Antibody variants against a Vibrio AlpA family phage regulatory protein

The site on this AlpA family phage regulatory protein from Vibrio mixes greasy and charged surfaces at close quarters. A loop carries proline and phenylalanine beside lysine and arginine, and nearby helices set aliphatic side chains among glutamates. An antibody Fv has to cover the nonpolar patches without burying charges that lack a partner. All structures and changes in binding described here were computed, and none was measured.

Target sequence: MHTLVNKPFDRLLTVKEVSAIMGRSPKTLWRWWKVEKRFPVPIKSRNRALGWRESQIEHFLSQHSSD

Starting design: VH: QVQLPESGPRLVKPSETLSLTCSVSGESISNDYNYWTWIRQHPGKGLEWIGNIHYSGKTNYSPSLKTRLTISIDTSKNQFYLRLNSATAADTAVYYCARYNSRLGYLGGGDDGLDVWGQGTTVTVSS VL: DIVMTQSPLSLPVTPGEPASISCRSSQSLLYLFGFSYLDWYLQKPGQSPQLLIYLASNRASGVPDRFSGSGSGTYFTLKISRVEAEDVGVYYCMQSLFAPVTFGQGTKVEIK

This is the structural model for those sequences.
Amino acid sequence: MHTLVNKPFDRLLTVKEVSAIMGRSPKTLWRWWKVEKRFPVPIKSRNRALGWRESQIEHFLSQHSSD
Amino acid sequence: QVQLPESGPRLVKPSETLSLTCSVSGESISNDYNYWTWIRQHPGKGLEWIGNIHYSGKTNYSPSLKTRLTISIDTSKNQFYLRLNSATAADTAVYYCARYNSRLGYLGGGDDGLDVWGQGTTVTVSS
Amino acid sequence: DIVMTQSPLSLPVTPGEPASISCRSSQSLLYLFGFSYLDWYLQKPGQSPQLLIYLASNRASGVPDRFSGSGSGTYFTLKISRVEAEDVGVYYCMQSLFAPVTFGQGTKVEIK
């Protein structure tokens, strides 16, 4: 059961960590985000993606849980 | 080297406002991955989380303190603040500021968790 | 609020021997794909707390490898493989998944 939590800290997950969570390569996540426009915008520094916040991934998963 | 000295009055009268400042040195307070945190420790007791603030202005407060509590940030001074209204003797404690690093896996991100703490400042609430 | 229960609360140890501290949460700290949001901190006498272990099992920078953390969900253990005199103090577990953030009561480790 997917449970929403009121988190005191919204952790920033690396691209590697999100790749493991999603079971998808970083290249696939890039395609989902940039080309298909169906993945959250990553946190970036100098146009390099750093990763995503846990809340972004939780929200994405909750919107697609009926699939 | 990041340091987080706490400052403010050491004696507060009952019903007055407890006000503390945490001065962040060695890095900018304006970053996406740090949560600037207040924690206190009552005499002879354990640690109690008060709340935090992100540089964006987002706050999280302990529910037991929320009605009396304001945490704020001034990025131009590289400082964040604790205000606790209507002080009572139960607010007597050592107050710490601390940095919660939300891990990035990016170079220079540090350890996840409360990885830097101030030295603590004792505040006594007494007549 | 999530209650964090440490055991034992007082732990006298002989230098060179192992020590173990347990921490139990009133709710699972397991979230998003295997992360358990449990940290361990040491407060040495007269000092501020310092981070030892984050996310149940990761040693913070500069922490000796005689410290290890394990566990998941609701039950966690901090182990010191060979206690040294510098390891005395109060050990706290902390959960960071649910607001408010809560700490265990502390375990006072002292040399007997």

Numbering runs sequentially along each chain, without an antibody scheme. At the start, both chains surrounded target Pro8, Phe9 and Arg11, while light-chain CDR-L1 reached the helix bearing target Glu54 and Glu58. Each variant was made from the best design so far, called the working design, and compared with it.

Judged against the starting design, heavy-chain Tyr33 to Glu and Tyr100 to Met, with light-chain Tyr31 to Phe, conferred diminished predicted binding. No reliable pose emerged. Heavy-chain Tyr33 had only grazed the target, but Tyr100 in CDR-H3 had packed against target Phe9 and Arg11 and hydrogen-bonded to the arginine. Light-chain Tyr31 had hydrogen-bonded to target Glu58, which phenylalanine cannot do. Either lost bond could have mattered.

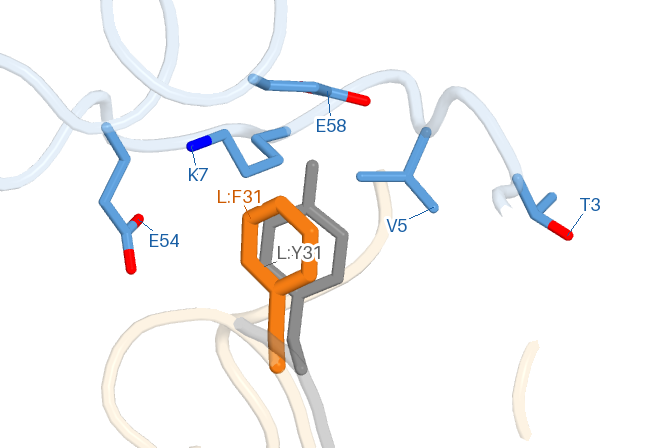
Light-chain Tyr31 to Phe, overlaid on the earlier pose near target Val5, Lys7 and Glu58, with the old side chain gray, the new one orange and target residues blue. Here and below, any dashes link polar atoms that lie close in one sampled model; the discussion ignores those that don't recur across predictions.

For the variant with heavy-chain Asn60 to Tyr, Tyr100 to Asp and Ser102 to Thr, the computed strength of binding shrank. Its placement was uncertain. Heavy-chain Asn60 had hydrogen-bonded to the backbone of target Pro8, and Ser102 had rested on target Arg11. Aspartate at position 100 might have paired with that arginine, but offered no ring to cover target Phe9.

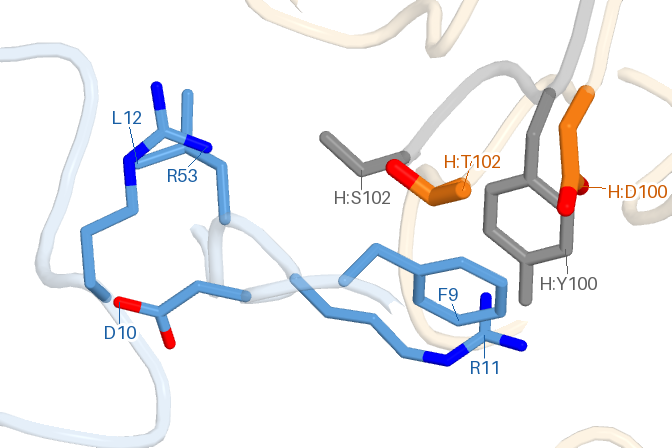
Heavy-chain Ser102 to Thr and Tyr100 to Asp, with target Phe9, Arg11 and Leu12.

With heavy-chain Tyr35 to Phe and light-chain Phe33 to Trp and Ala99 to Val, the modelled complex seemed more tightly bound. In CDR-L1, phenylalanine had touched target Ile21 and Leu61, whereas the broader tryptophan spread over target Leu13, Ile21, Glu54, Ile57 and Glu58. Heavy-chain Phe35 still packed on target Phe9 and Asp10 but gave up the hydrogen bond to the Asp10 backbone. Light-chain Val99 stayed on target Pro8, while heavy-chain Trp49 lost touch with it. Wider nonpolar coverage may have helped, though no change was isolated. This became the working design.

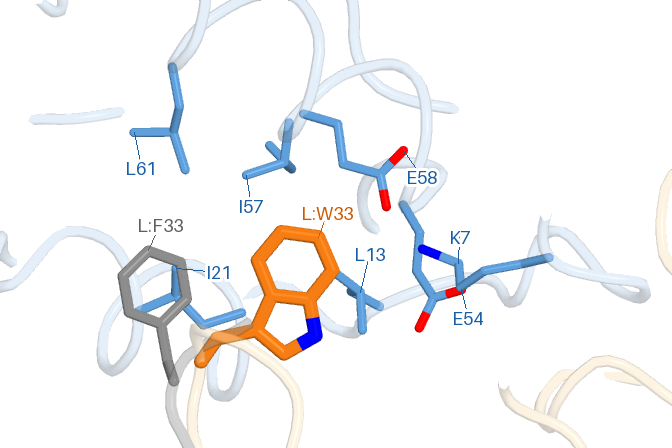
Light-chain Phe33 to Trp among target Leu13, Ile21, Glu54, Ile57, Glu58 and Leu61.

After heavy-chain Thr37 to Arg, Tyr100 to Met and Tyr106 to Leu, the predicted affinity was much lower. The complex had no dependable pose. Heavy-chain Tyr106 had made no stable contact, and Thr37 had only brushed target Phe9. A long, charged arginine may have fitted poorly there, just as the neighbouring Tyr100 ring was removed.

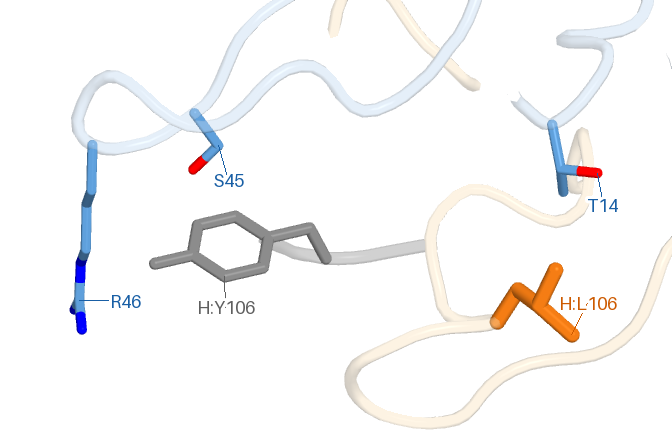
Heavy-chain Tyr106 to Leu, overlaid on the earlier pose near target Thr14, Ser45 and Arg46.

With heavy-chain Ser102 to Thr and light-chain Tyr31 to Gly and Trp33 to Gly in place, the binder was predicted to roughly match the working design. Threonine kept the contact with target Arg11. The glycines gave up nearly all the packing of both rings and the hydrogen bond to target Glu58, and light-chain Phe35 and Leu97 also lost contacts. However, light-chain Leu32 now covered target Ile21, Glu54 and Ile57, suggesting that a more flexible loop let a neighbour fill in. The changes were not kept.

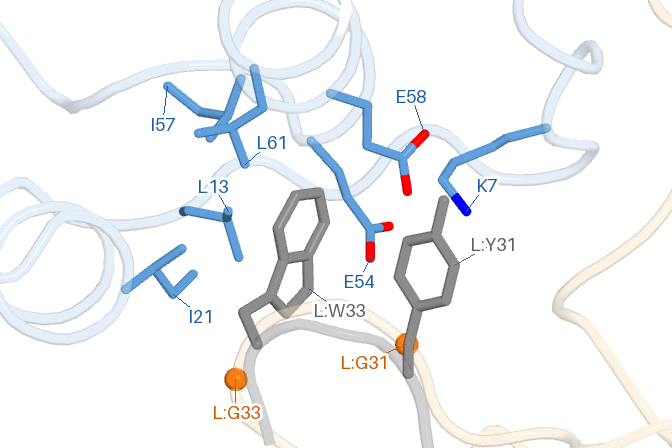
Light-chain Trp33 to Gly and Tyr31 to Gly, with target Lys7, Ile21, Glu54, Ile57 and Glu58.

Relative to the working design, heavy-chain Asn52 to Lys and Arg103 to Asn, with light-chain Tyr37 to Lys, sharply diminished predicted binding. No pose could be trusted. Heavy-chain Asn52 had hydrogen-bonded to the target Pro8 backbone, and Arg103 had formed a salt bridge with target Glu17. Light-chain Tyr37 had packed on target Arg11 and hydrogen-bonded to target Glu54. Besides removing the salt bridge, the changes put lysines near an already basic target loop, which may have been unfavorable.

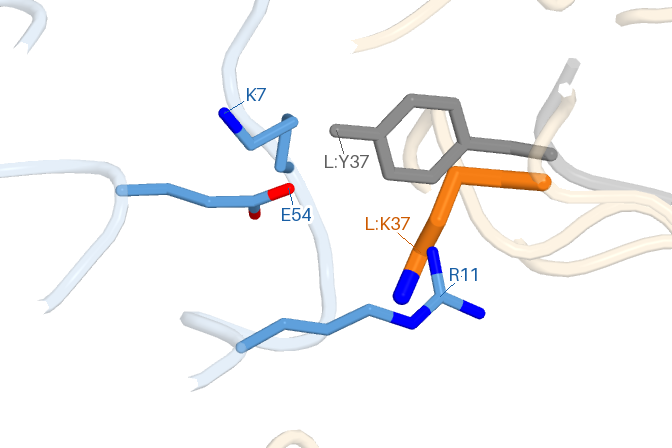
Light-chain Tyr37 to Lys, overlaid on the earlier pose beside target Lys7, Arg11 and Glu54.

For light-chain Trp33 to Tyr, Tyr37 to Ile and Leu97 to Ile, the expected strength of binding fell steeply. The binder had no convincing placement. Tyrosine offered the target's Ile21 patch a smaller ring, and isoleucine at 37 could not hydrogen-bond to target Glu54. In CDR-L3, Leu97 had packed on target Val5 and Lys7, where different branching might have altered the fit.

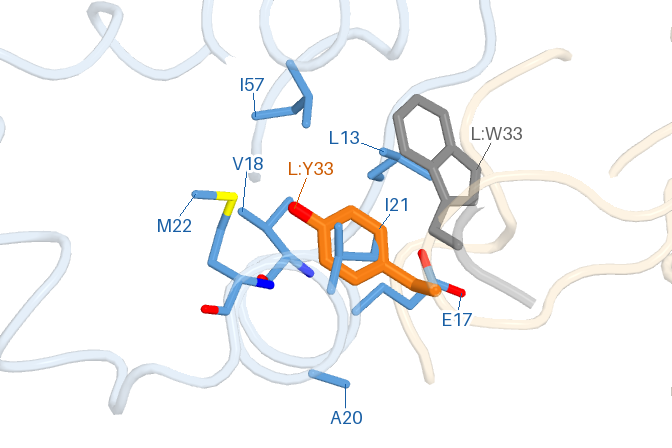
Light-chain Trp33 to Tyr, overlaid on the earlier pose near target Leu13, Ile21 and Ile57.

With heavy-chain Asp112 to Tyr and light-chain Tyr37 to Pro and Val99 to Met, the predicted complex seemed more loosely bound. The binder adopted a different pose. Heavy-chain Tyr112 just grazed target Phe9, where aspartate had formed a salt bridge with target Arg11, and light-chain Pro37 made no lasting contact. Light-chain Met99 reached target Phe9 as well as Pro8, but this apparently did not offset the losses around the arginine.

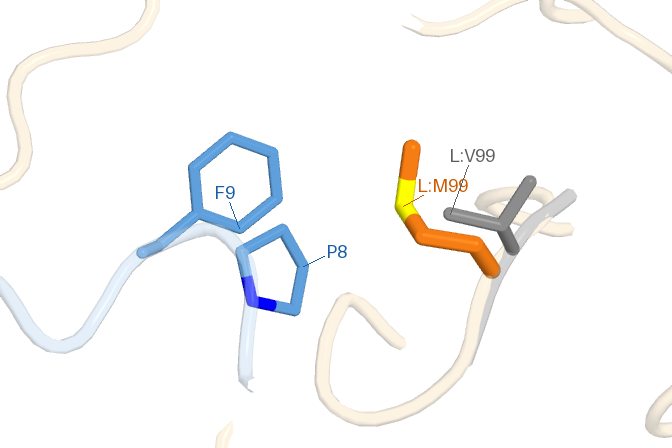
Light-chain Val99 to Met beside target Pro8 and Phe9, with the old binder overlaid on the new pose.

After light-chain Leu32 to Ser, Trp33 to Arg and Tyr37 to Arg, the computed affinity was far lower. The pose was unresolved. Light-chain Leu32 had touched only target Met1. The arginines might have paired with the target's glutamates, but one replaced the ring over target Leu13, Ile21 and Ile57, and the other risked repelling target Arg11. Unlike the glycine variant, this one left no leucine to fill in.

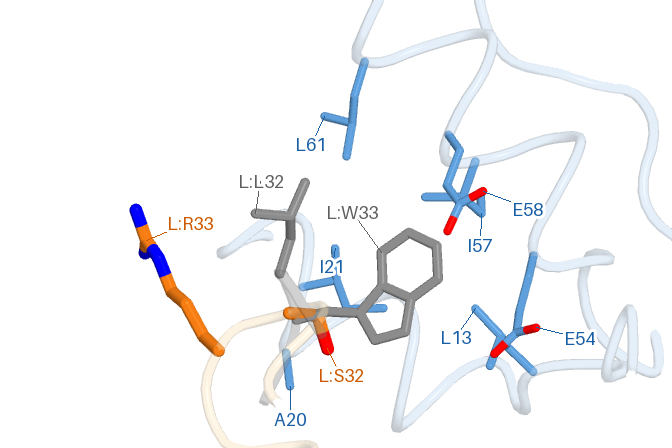
Light-chain Trp33 to Arg and Leu32 to Ser, with target Leu13, Ile21, Glu54 and Ile57.

With heavy-chain Thr37 to Asn and Asp112 to Gln and light-chain Val101 to Ile in place, the binder was predicted to underperform the working design by a wide margin. No credible pose was found. Neutral glutamine could not keep the salt bridge to target Arg11. The other changes enlarged side chains near target Phe9, where light-chain Val101 had packed against both it and Pro8, so crowding was also possible.

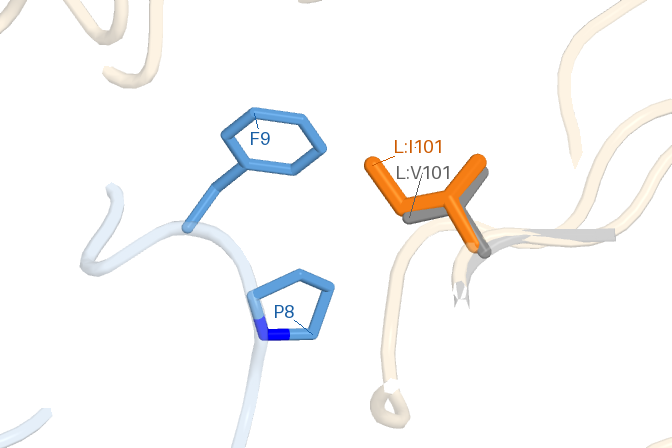
Light-chain Val101 to Ile, overlaid on the earlier pose at target Pro8 and Phe9.

Judged against the working design, heavy-chain Tyr100 to Met with light-chain Leu97 to Met and Val101 to Ile conferred greatly diminished predicted binding. Its pose too was uncertain. The original residues had lined the target loop at Val5, Lys7, Pro8, Phe9 and Arg11. All the replacements were hydrophobic, which suggested that this loop needed particular shapes as well as nonpolar surface.

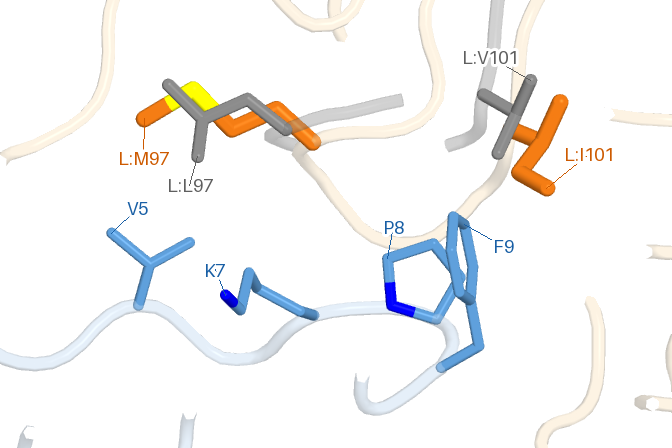
Light-chain Leu97 to Met and Val101 to Ile, with target Val5, Lys7, Pro8 and Phe9.

For the heavy-chain Asn52 to Leu variant, the predicted strength of binding persisted at about the same level. Leucine in this CDR-H2 position still packed on target Phe9 but lost the hydrogen bond to the target Pro8 backbone. That bond therefore looked dispensable, or was offset by the greasier side chain. The working design kept asparagine.

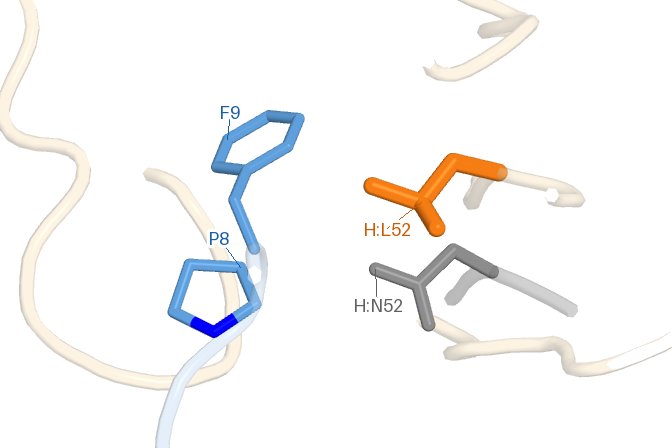
Heavy-chain Asn52 to Leu beside target Pro8 and Phe9.

With light-chain Asp39 to Trp, the computed complex seemed more tightly bound. Neither residue at this CDR-L1 position made a steady contact with the target, so contacts did not explain the gain. Tryptophan may have supported the surrounding loops from within the Fv. The change entered the working design.

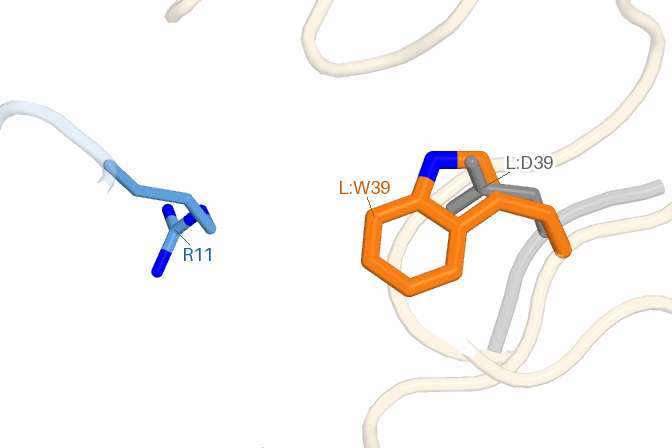
Light-chain Asp39 to Trp, shown with target Arg11.

After heavy-chain Lys58 to Asn and Leu104 to Tyr and light-chain Ser36 to Asn, the predicted affinity was higher. Only heavy-chain position 104, in CDR-H3, contacted the target consistently, packing on target Leu50 both before and after. A ring may have covered that leucine better, but the contacts did not single out a cause. All three changes were carried forward.

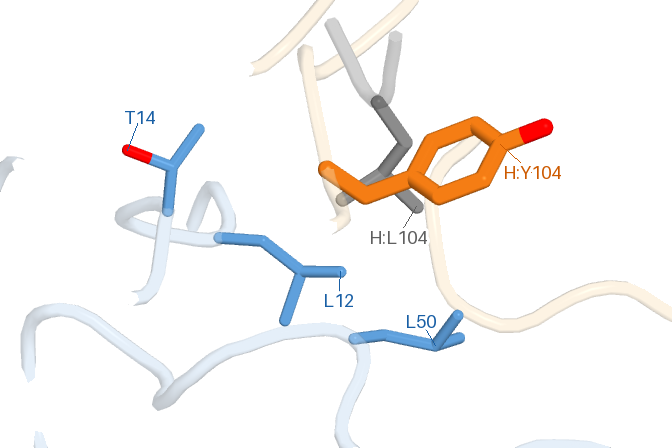
Heavy-chain Leu104 to Tyr near target Leu12, Thr14 and Leu50.

With heavy-chain Phe35 to Val and light-chain Tyr31 to Trp and Leu97 to Lys in place, the binder was expected to fall far short of the working design. It lacked a reliable pose. Valine was probably too small to span target Phe9, Asp10 and Arg11 as phenylalanine had. Tryptophan removed the hydroxyl that met target Glu58, and lysine brought a like charge toward target Lys7.

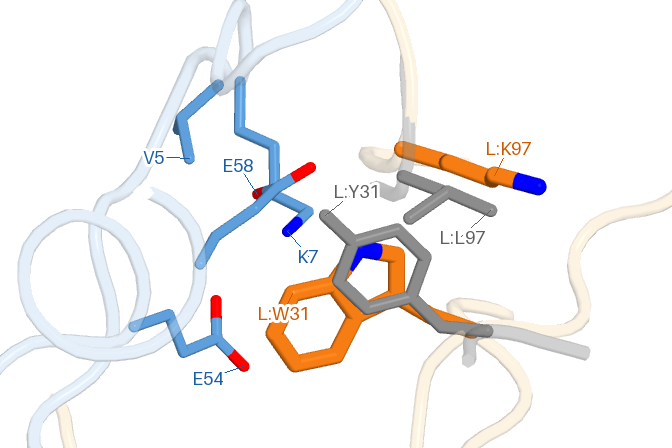
Light-chain Tyr31 to Trp and Leu97 to Lys, with target Val5, Lys7 and Glu58.

Compared with the working design, heavy-chain Tyr100 to Ile with light-chain Trp33 to Arg and Leu97 to Tyr conferred much weaker predicted binding. No pose was well supported. The changes took rings away from target Phe9 and the target Ile21 patch and added bulk beside target Val5 and Lys7. Any of these could have contributed.

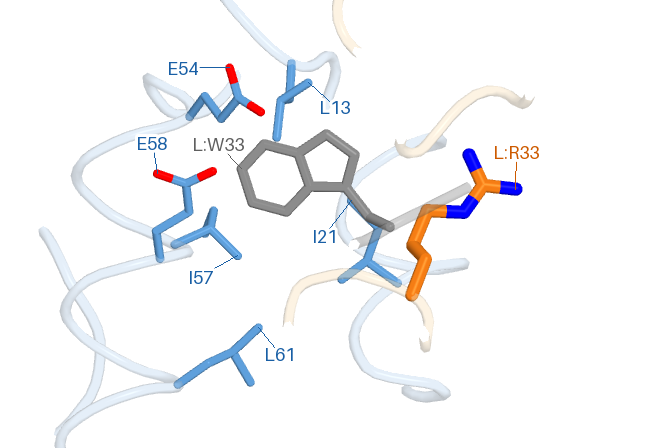
Light-chain Trp33 to Arg among target Leu13, Ile21, Glu54, Ile57 and Glu58.

The best design overall carried heavy-chain Tyr35 to Phe, Lys58 to Asn and Leu104 to Tyr, and light-chain Phe33 to Trp, Ser36 to Asn, Asp39 to Trp and Ala99 to Val. It was predicted to bind far better than the start, with moderate confidence in the modelled interface.

Final design: VH: QVQLPESGPRLVKPSETLSLTCSVSGESISNDYNFWTWIRQHPGKGLEWIGNIHYSGNTNYSPSLKTRLTISIDTSKNQFYLRLNSATAADTAVYYCARYNSRYGYLGGGDDGLDVWGQGTTVTVSS VL: DIVMTQSPLSLPVTPGEPASISCRSSQSLLYLWGFNYLWWYLQKPGQSPQLLIYLASNRASGVPDRFSGSGSGTYFTLKISRVEAEDVGVYYCMQSLFVPVTFGQGTKVEIK

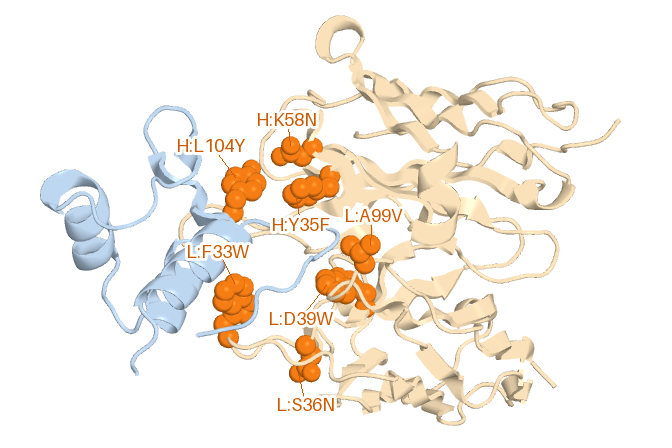
The whole final complex, with the target pale blue, the binder pale orange and side chains that differ from the start as orange spheres.

The predictions favored a close-fitting wrap around the target loop. Heavy-chain Phe35 and Tyr100 supplied rings against target Phe9 and Arg11, and light-chain Leu97, Val99 and Val101 supplied aliphatic contacts from target Val5 to Phe9. Target Arg11 was met by an acid, heavy-chain Asp112, and by light-chain Tyr37, whose hydroxyl also reached target Glu54. Heavy-chain Arg103 and Asp32 paired with target Glu17 and Arg53, respectively.

The patch around target Ile21 and Ile57 appeared to want hydrophobic cover, from light-chain Trp33 or a repositioned Leu32. Light-chain Trp39 was favored despite making no steady contact. The predictions argued against placing positive charge near the basic target loop or the Ile21 patch, and against replacing heavy-chain Tyr100 or Asp112 or light-chain Tyr37, Leu97 or Val101. Every variant that altered one of those positions fared worse, though always alongside other changes, so their individual importance remained an inference.